The surface this binder covers is a patch of short loops and one adjoining helix on a thioredoxin family protein from an unclassified Pseudomonadota bacterium, with acidic, aromatic and aliphatic side chains lying close together. The binder is a 120-residue nanobody, numbered sequentially along its chain. All structures here are computed, so every effect on binding is a prediction rather than a measurement.

Target sequence, possibly one domain of the protein: MSFSYSMPTVTLILYTRKDCHLCEDMHYQLQELQRDYRFEIDLRDVDAHPDWTSAYSDKVPLLLAGSDEICRYFLDLEALKEHVLS

Starting nanobody: QVQLQESGGGLVQAGGSLRLSCAASGSISSILSTGWYRQAPGKQRELLASIFNNGTTRYADSVKDRFTISRDNAKNTVYLQINSLKPEDTAVYYCNSATKTRSGGMEYYWGQGTQVTVSS

Folding the sequences together gives this model.
Amino acid sequence: MSFSYSMPTVTLILYTRKDCHLCEDMHYQLQELQRDYRFEIDLRDVDAHPDWTSAYSDKVPLLLAGSDEICRYFLDLEALKEHVLS
Amino acid sequence: QVQLQESGGGLVQAGGSLRLSCAASGSISSILSTGWYRQAPGKQRELLASIFNNGTTRYADSVKDRFTISRDNAKNTVYLQINSLKPEDTAVYYCNSATKTRSGGMEYYWGQGTQVTVSS
Repeated sequence: MSFSYSMPTVTLILYTRKDCHLCEDMHYQLQELQRDYRFEIDLRDVDAHPDWTSAYSDKVPLLLAGSDEICRYFLDLEALKEHVLS
Repeated sequence: QVQLQESGGGLVQAGGSLRLSCAASGSISSILSTGWYRQAPGKQRELLASIFNNGTTRYADSVKDRFTISRDNAKNTVYLQINSLKPEDTAVYYCNSATKTRSGGMEYYWGQGTQVTVSS
């Protein structure tokens, strides 16, 4: 409550895979957007952990804010703004 | 189902150029983007360029001054123009499509590859 006017830097999770040009494209766009929006990127290889593979292998690139899905496959700028501006 | 066939590789002198082709057949309306990759002996496969169905292109920094990706929708073919070739560009070149499934997911289809060999 005492910090109602400050916004901590949000960390977005990006699940990716090797040999995934959609993943490379989304990561690139996020890096460009970091110039205009304040967030960190937690880049994860979906194949590095069996739990991630089981949950997300058919959904990469997948962008999350906590438990909320922002988008998958293609960046949704309006959805991203809702999570980094709120 | 999507099938991809690369062509246009070969032996070329350093400083030369080639135009690689990736011809698509089958369920081509489901393709959302095509990427060109290469793999040199003993190295991991690397993404070079992508073209999306809206016409947007992306390039790896290592090649963006020398390589150009383009598409001919009438021929269902994606091209990679590779210029100012160096011996380090010697590799098998692959195209890959990202294709929408009926369930709303994504599948990736590979071609067989085309060899590019650059002599000094």

At the start, the nanobody uses its framework as well as its three CDR loops to reach target Asp19 to Leu22, Glu24, Asp25, Tyr28, Tyr73 and Phe74. Each mutant is built on and compared with the reference, the best design up to that point. Swaps are always in the binder.

T34V + F52R alters CDR1 Thr34, which grazes target His21, and CDR2 Phe52, which packs against target Leu22, Asp25 and Phe74. The mutant is a better predicted binder and becomes the reference. Val34 remains peripheral, Arg52 keeps only the Phe74 contact, and binder Ser50 gains a hydrogen bond to Asp25. A positive charge may suit this acidic neighborhood, although no salt bridge appears and neither swap is isolated.

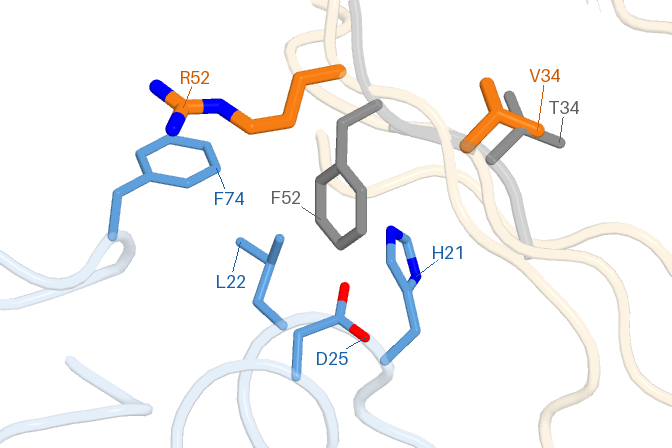
T34V + F52R near target His21, Leu22, Asp25 and Phe74, with old side chains gray, new ones orange and target residues blue. Dashes in these pictures mark polar contacts in a single prediction; only those that persist from model to model count as bonds in the text.

In S33T + G35Q, both swaps fall in CDR1, where Ser33 hydrogen-bonds to and packs against target His21 and Gly35 just reaches it. The result is a far poorer predicted binder, with no reliable placement on the target. Added bulk at either position may crowd the histidine.

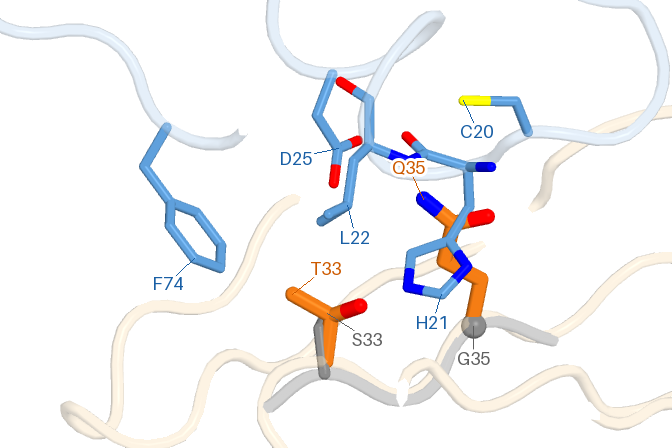
S33T + G35Q laid onto the reference pose, near target His21, Leu22 and Asp25.

R52F + T101S replaces Arg52, which rests on target Phe74, and CDR3 Thr101, which has no lasting contact. This is a poorer predicted binder. Phe52 regains target Leu22 and Asp25, but binder Ser50 loses its hydrogen bond to Asp25. With Ser101 also away from the target, position 52 is the likelier cause, suggesting that broader hydrophobic packing there is not necessarily a benefit.

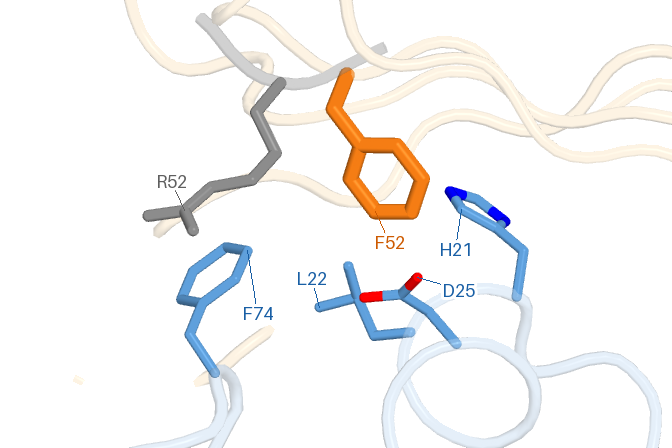
R52F with target His21, Leu22, Asp25 and Phe74.

R52I + K100L again removes the arginine from target Phe74, along with CDR3 Lys100, which has no steady partner. A far poorer predicted binder results. Ile52 still meets Phe74 and Leu100 reaches target Tyr73, but binder Asn96 loses its hydrogen bond to target His21 and binder Met106 leaves target Leu22. The new peripheral packing may not offset these central losses.

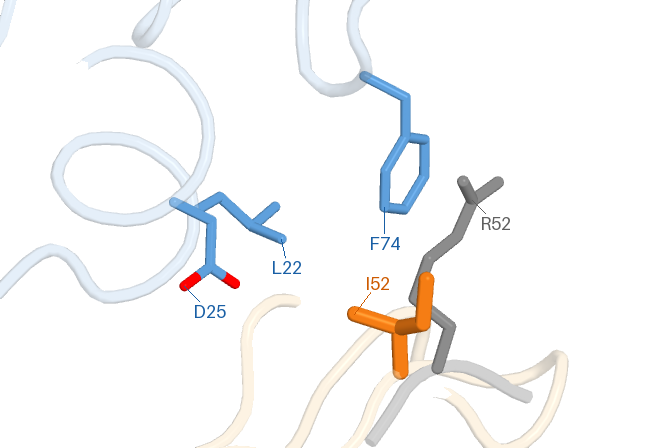
R52I with target Leu22, Asp25 and Phe74.

S33Y + R58S changes Ser33, a partner of target His21, and CDR2 Arg58, which forms a salt bridge with target Asp25 and packs against it and Tyr28. The mutant is a far poorer predicted binder and has no dependable pose. Tyrosine plausibly overfills the serine's place, though shortening residue 58 could also contribute.

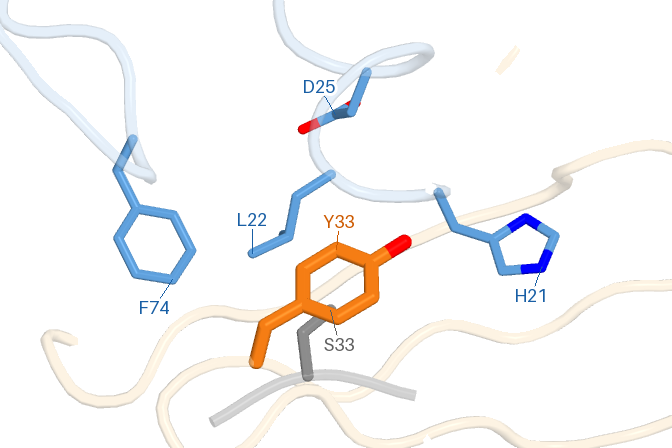
S33Y with target His21, Leu22, Asp25 and Phe74.

G104S + M106L lies in CDR3. The Gly104 backbone hydrogen-bonds to target Tyr73, while Met106 packs on target Leu22 and Tyr73 and pairs its backbone with that of target Asp58. Together the swaps give a poorer predicted binder. The backbone bonds survive, but Leu106 and binder Tyr108 both lose Leu22. Branched leucine may lack the reach of methionine.

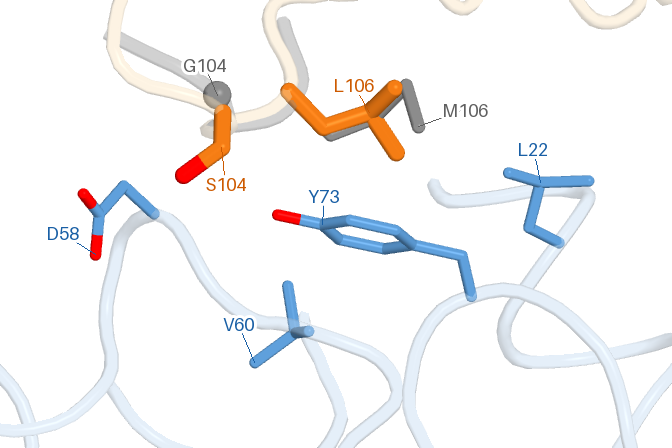
G104S + M106L with target Leu22, Asp58, Val60 and Tyr73.

L32V + N96S shortens CDR1 Leu32, which packs on target Phe74, and CDR3 Asn96, which hydrogen-bonds to target His21. As a predicted binder it is about equal to the reference, which stays in place. Val32 still reaches Phe74, Ser96 only brushes His21, and the CDR3 backbone bonds to target Tyr73 and Asp58 disappear. The contacts do not explain why these losses cost so little.

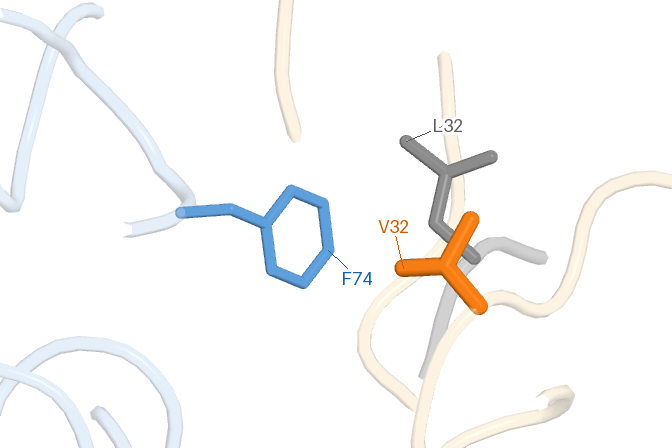
L32V with target Phe74.

G35R + Y108E puts charges at Gly35, on the edge of target His21, and at CDR3 Tyr108, which packs on target Cys20 and Leu22 and hydrogen-bonds to the target Val60 backbone. This mutant is a far poorer predicted binder, and its placement is uncertain. Arginine may not fit at 35, and glutamate would replace an aromatic ring with a charge against nonpolar side chains.

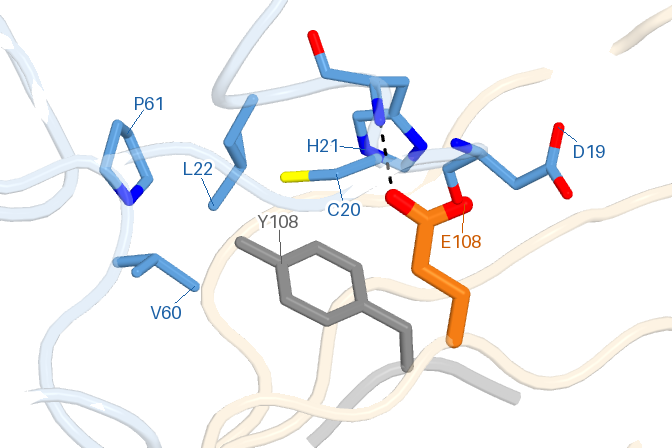
Y108E with target Cys20, His21, Leu22 and Val60.

R58Q + Y108F removes the charge that Arg58 presents to target Asp25 and the hydroxyl from Tyr108, the partner of target Cys20, Leu22 and Val60. It is a better predicted binder, and both swaps are carried forward. Gln58 hydrogen-bonds to target Gln29 and to the side chain and backbone of Asp25, packing on both and on Tyr28. Phe108 gives up the Val60 bond but adds packing on target His21. Either the amide network or the ring's new fit could outweigh the lost salt bridge.

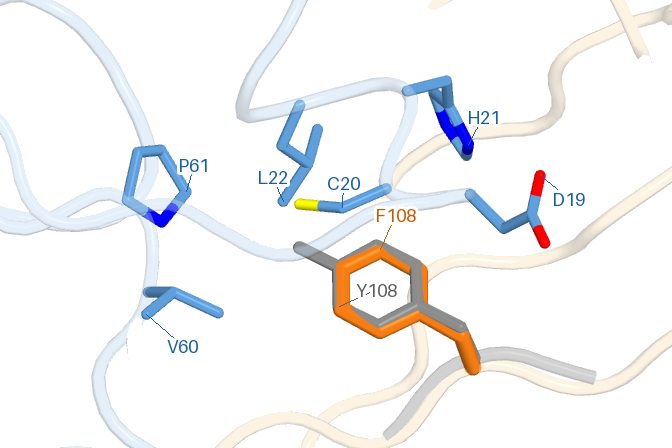
Y108F with target Cys20, His21, Leu22 and Val60.

R52I + Q58R exchanges Arg52, against target Phe74, and Gln58, bonded to target Asp25 and Gln29. The pair makes a far poorer predicted binder. Ile52 keeps Phe74 and Arg58 restores the salt bridge, but the Gln29 contact goes, as does a hydrogen bond from binder Asp61 to target Tyr28. Both Ile52 mutants fare badly, which casts suspicion on isoleucine without isolating it.

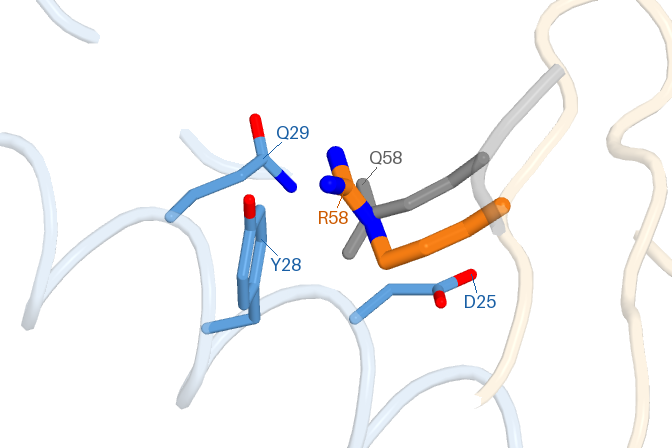
Q58R with target Asp25, Tyr28 and Gln29.

S33G + M106L strips the Ser33 side chain from target His21 and changes Met106, which spans target Leu22 and Tyr73. What emerges is a far poorer predicted binder without a trustworthy pose. Since Leu106 earlier allowed a defined complex, losing the serine's hydrogen bond probably adds to the damage.

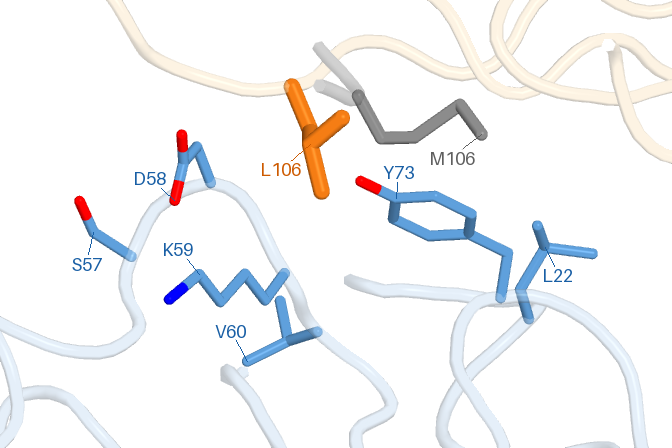
M106L with target Leu22, Asp58, Val60 and Tyr73.

N96D is a single swap at the asparagine that hydrogen-bonds to target His21. It yields a better predicted binder, which becomes the reference. Asp96 keeps the bond and now also packs against the histidine, although binder Tyr37 loses a hydrogen bond to target Glu24. A carboxylate of nearly the same size is probably a better acceptor for the imidazole, particularly if that ring is protonated.

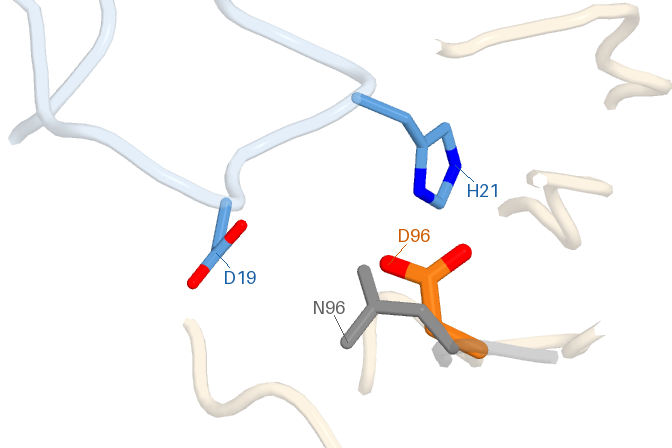
N96D with target Asp19 and His21.

S50H + G105Q enlarges CDR2 Ser50, hydrogen-bonded to target Asp25, and CDR3 Gly105, which skims target Asp58 and Tyr73. The mutant is a far poorer predicted binder that cannot be placed with confidence. Histidine may be too large beside Asp25, or the loop may need glycine's flexibility.

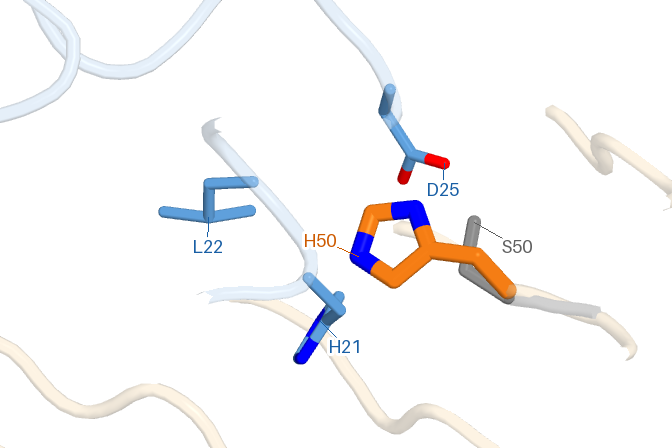
S50H laid onto the reference pose, near target His21, Leu22 and Asp25.

Q58D + G104A acts on Gln58, with its bonds to target Asp25 and Gln29, and Gly104, whose backbone meets target Tyr73. This combination is a poorer predicted binder. Ala104 preserves the backbone bond and binder Asp58 still bonds to Gln29, but its carboxylate now sits close to that of Asp25. Repulsion in place of hydrogen bonding is the likely cost.

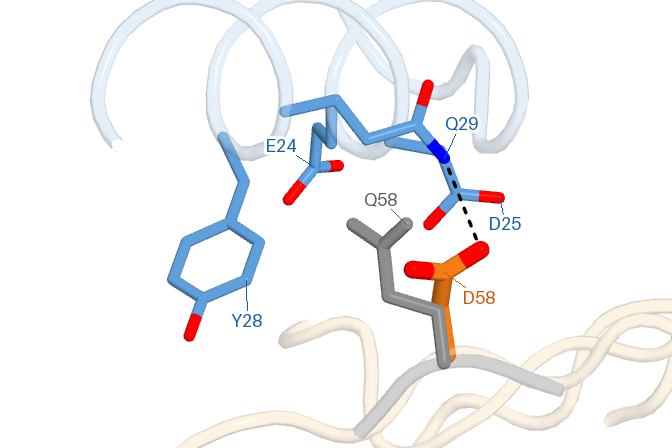
Q58D with target Glu24, Asp25, Tyr28 and Gln29.

D96Y + G105V replaces Asp96, a partner of target His21, and Gly105, at the margin of target Asp58 and Tyr73. It proves a far poorer predicted binder, with no credible pose. A large ring may not fit beside the histidine, and valine may strain the loop.

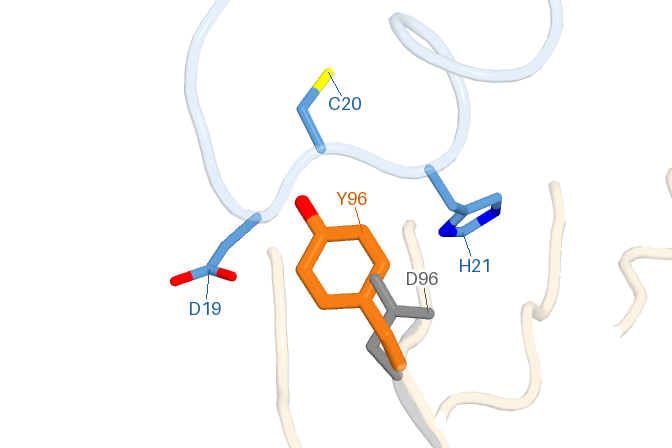
D96Y laid onto the reference pose, near target Asp19, Cys20 and His21.

S50T + K100L adds a methyl group to Ser50, which hydrogen-bonds to target Asp25, and replaces Lys100, which lacks a steady contact. The mutant is a better predicted binder and takes over as the reference. Thr50 retains the bond and packs against target His21 and Asp25, while Leu100 only grazes target Tyr73. Binder Met106 regains its backbone bond to target Asp58, and binder Gln58 leaves target Tyr28. Threonine plausibly fills a small gap while keeping the hydroxyl, though leucine may share the credit.

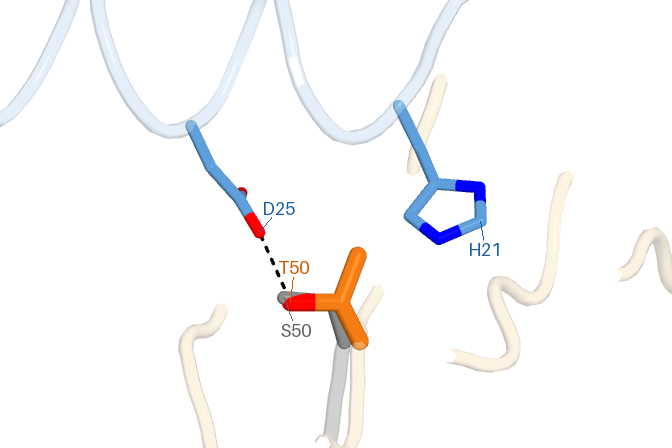
S50T with target His21 and Asp25.

D96R reverses the charge of Asp96, which bonds to and packs against target His21. This swap alone makes a far poorer predicted binder with no reliable pose. Arginine is long and cannot act as an acceptor for the histidine, so both size and charge probably count against it.

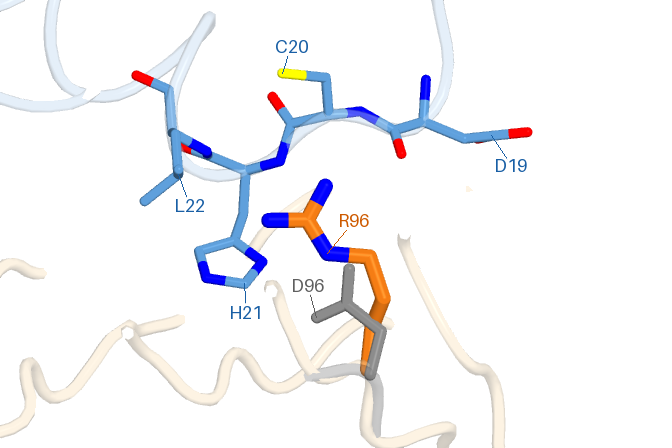
D96R laid onto the reference pose, near target Asp19, Cys20, His21 and Leu22.

T50N + G105P changes Thr50, set against target His21 and Asp25, and Gly105, lightly touching target Asp58 and Tyr73. The outcome is a far poorer predicted binder whose pose is unresolved. Asparagine may fit less well than a small hydroxyl side chain, and proline may distort the backbone between binder residues 104 and 106, both of which bond to the target.

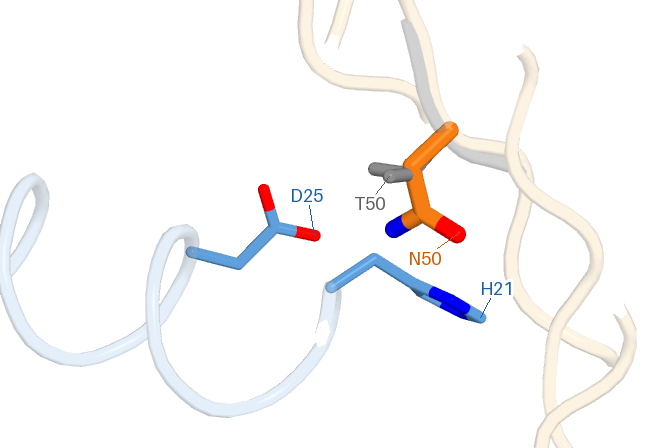
T50N laid onto the reference pose, near target His21 and Asp25.

The best design overall carries T34V + S50T + F52R + R58Q + N96D + K100L + Y108F. It is a far better predicted binder than the starting nanobody, and its interface is modeled with confidence.

Final nanobody: QVQLQESGGGLVQAGGSLRLSCAASGSISSILSVGWYRQAPGKQRELLATIRNNGTTQYADSVKDRFTISRDNAKNTVYLQINSLKPEDTAVYYCDSATLTRSGGMEFYWGQGTQVTVSS

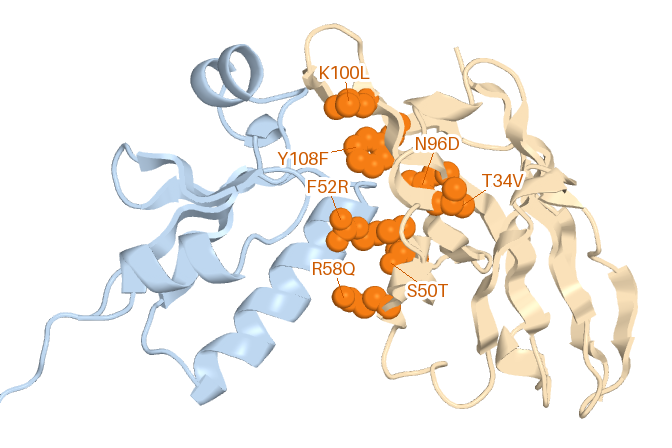
The whole final complex, with the target pale blue, the binder pale orange and side chains that differ from the start as orange spheres.

The predictions favor a binder that surrounds target His21 with compact polar side chains: Ser33, Thr50 and, best supported because it is tested alone, Asp96. Framework Tyr37 and Leu47 complete that enclosure, while binder Arg45 and Trp110 meet target Asp19. Target Asp25 and Gln29 appear best served by hydrogen-bonding partners, a hydroxyl at binder position 50 and a neutral amide at 58. Target Cys20, Leu22 and Tyr73 suit the nonpolar packing of binder Phe108 and Met106, and target Phe74 takes binder Leu32 and Arg52.

The predictions disfavor arginine at binder position 96 and, less certainly because the swaps come in pairs, bulk at 35, 50 or 96, an acid at 58 or 108, isoleucine or phenylalanine at 52, leucine at 106, and any of the tested replacements for Ser33 or Gly105.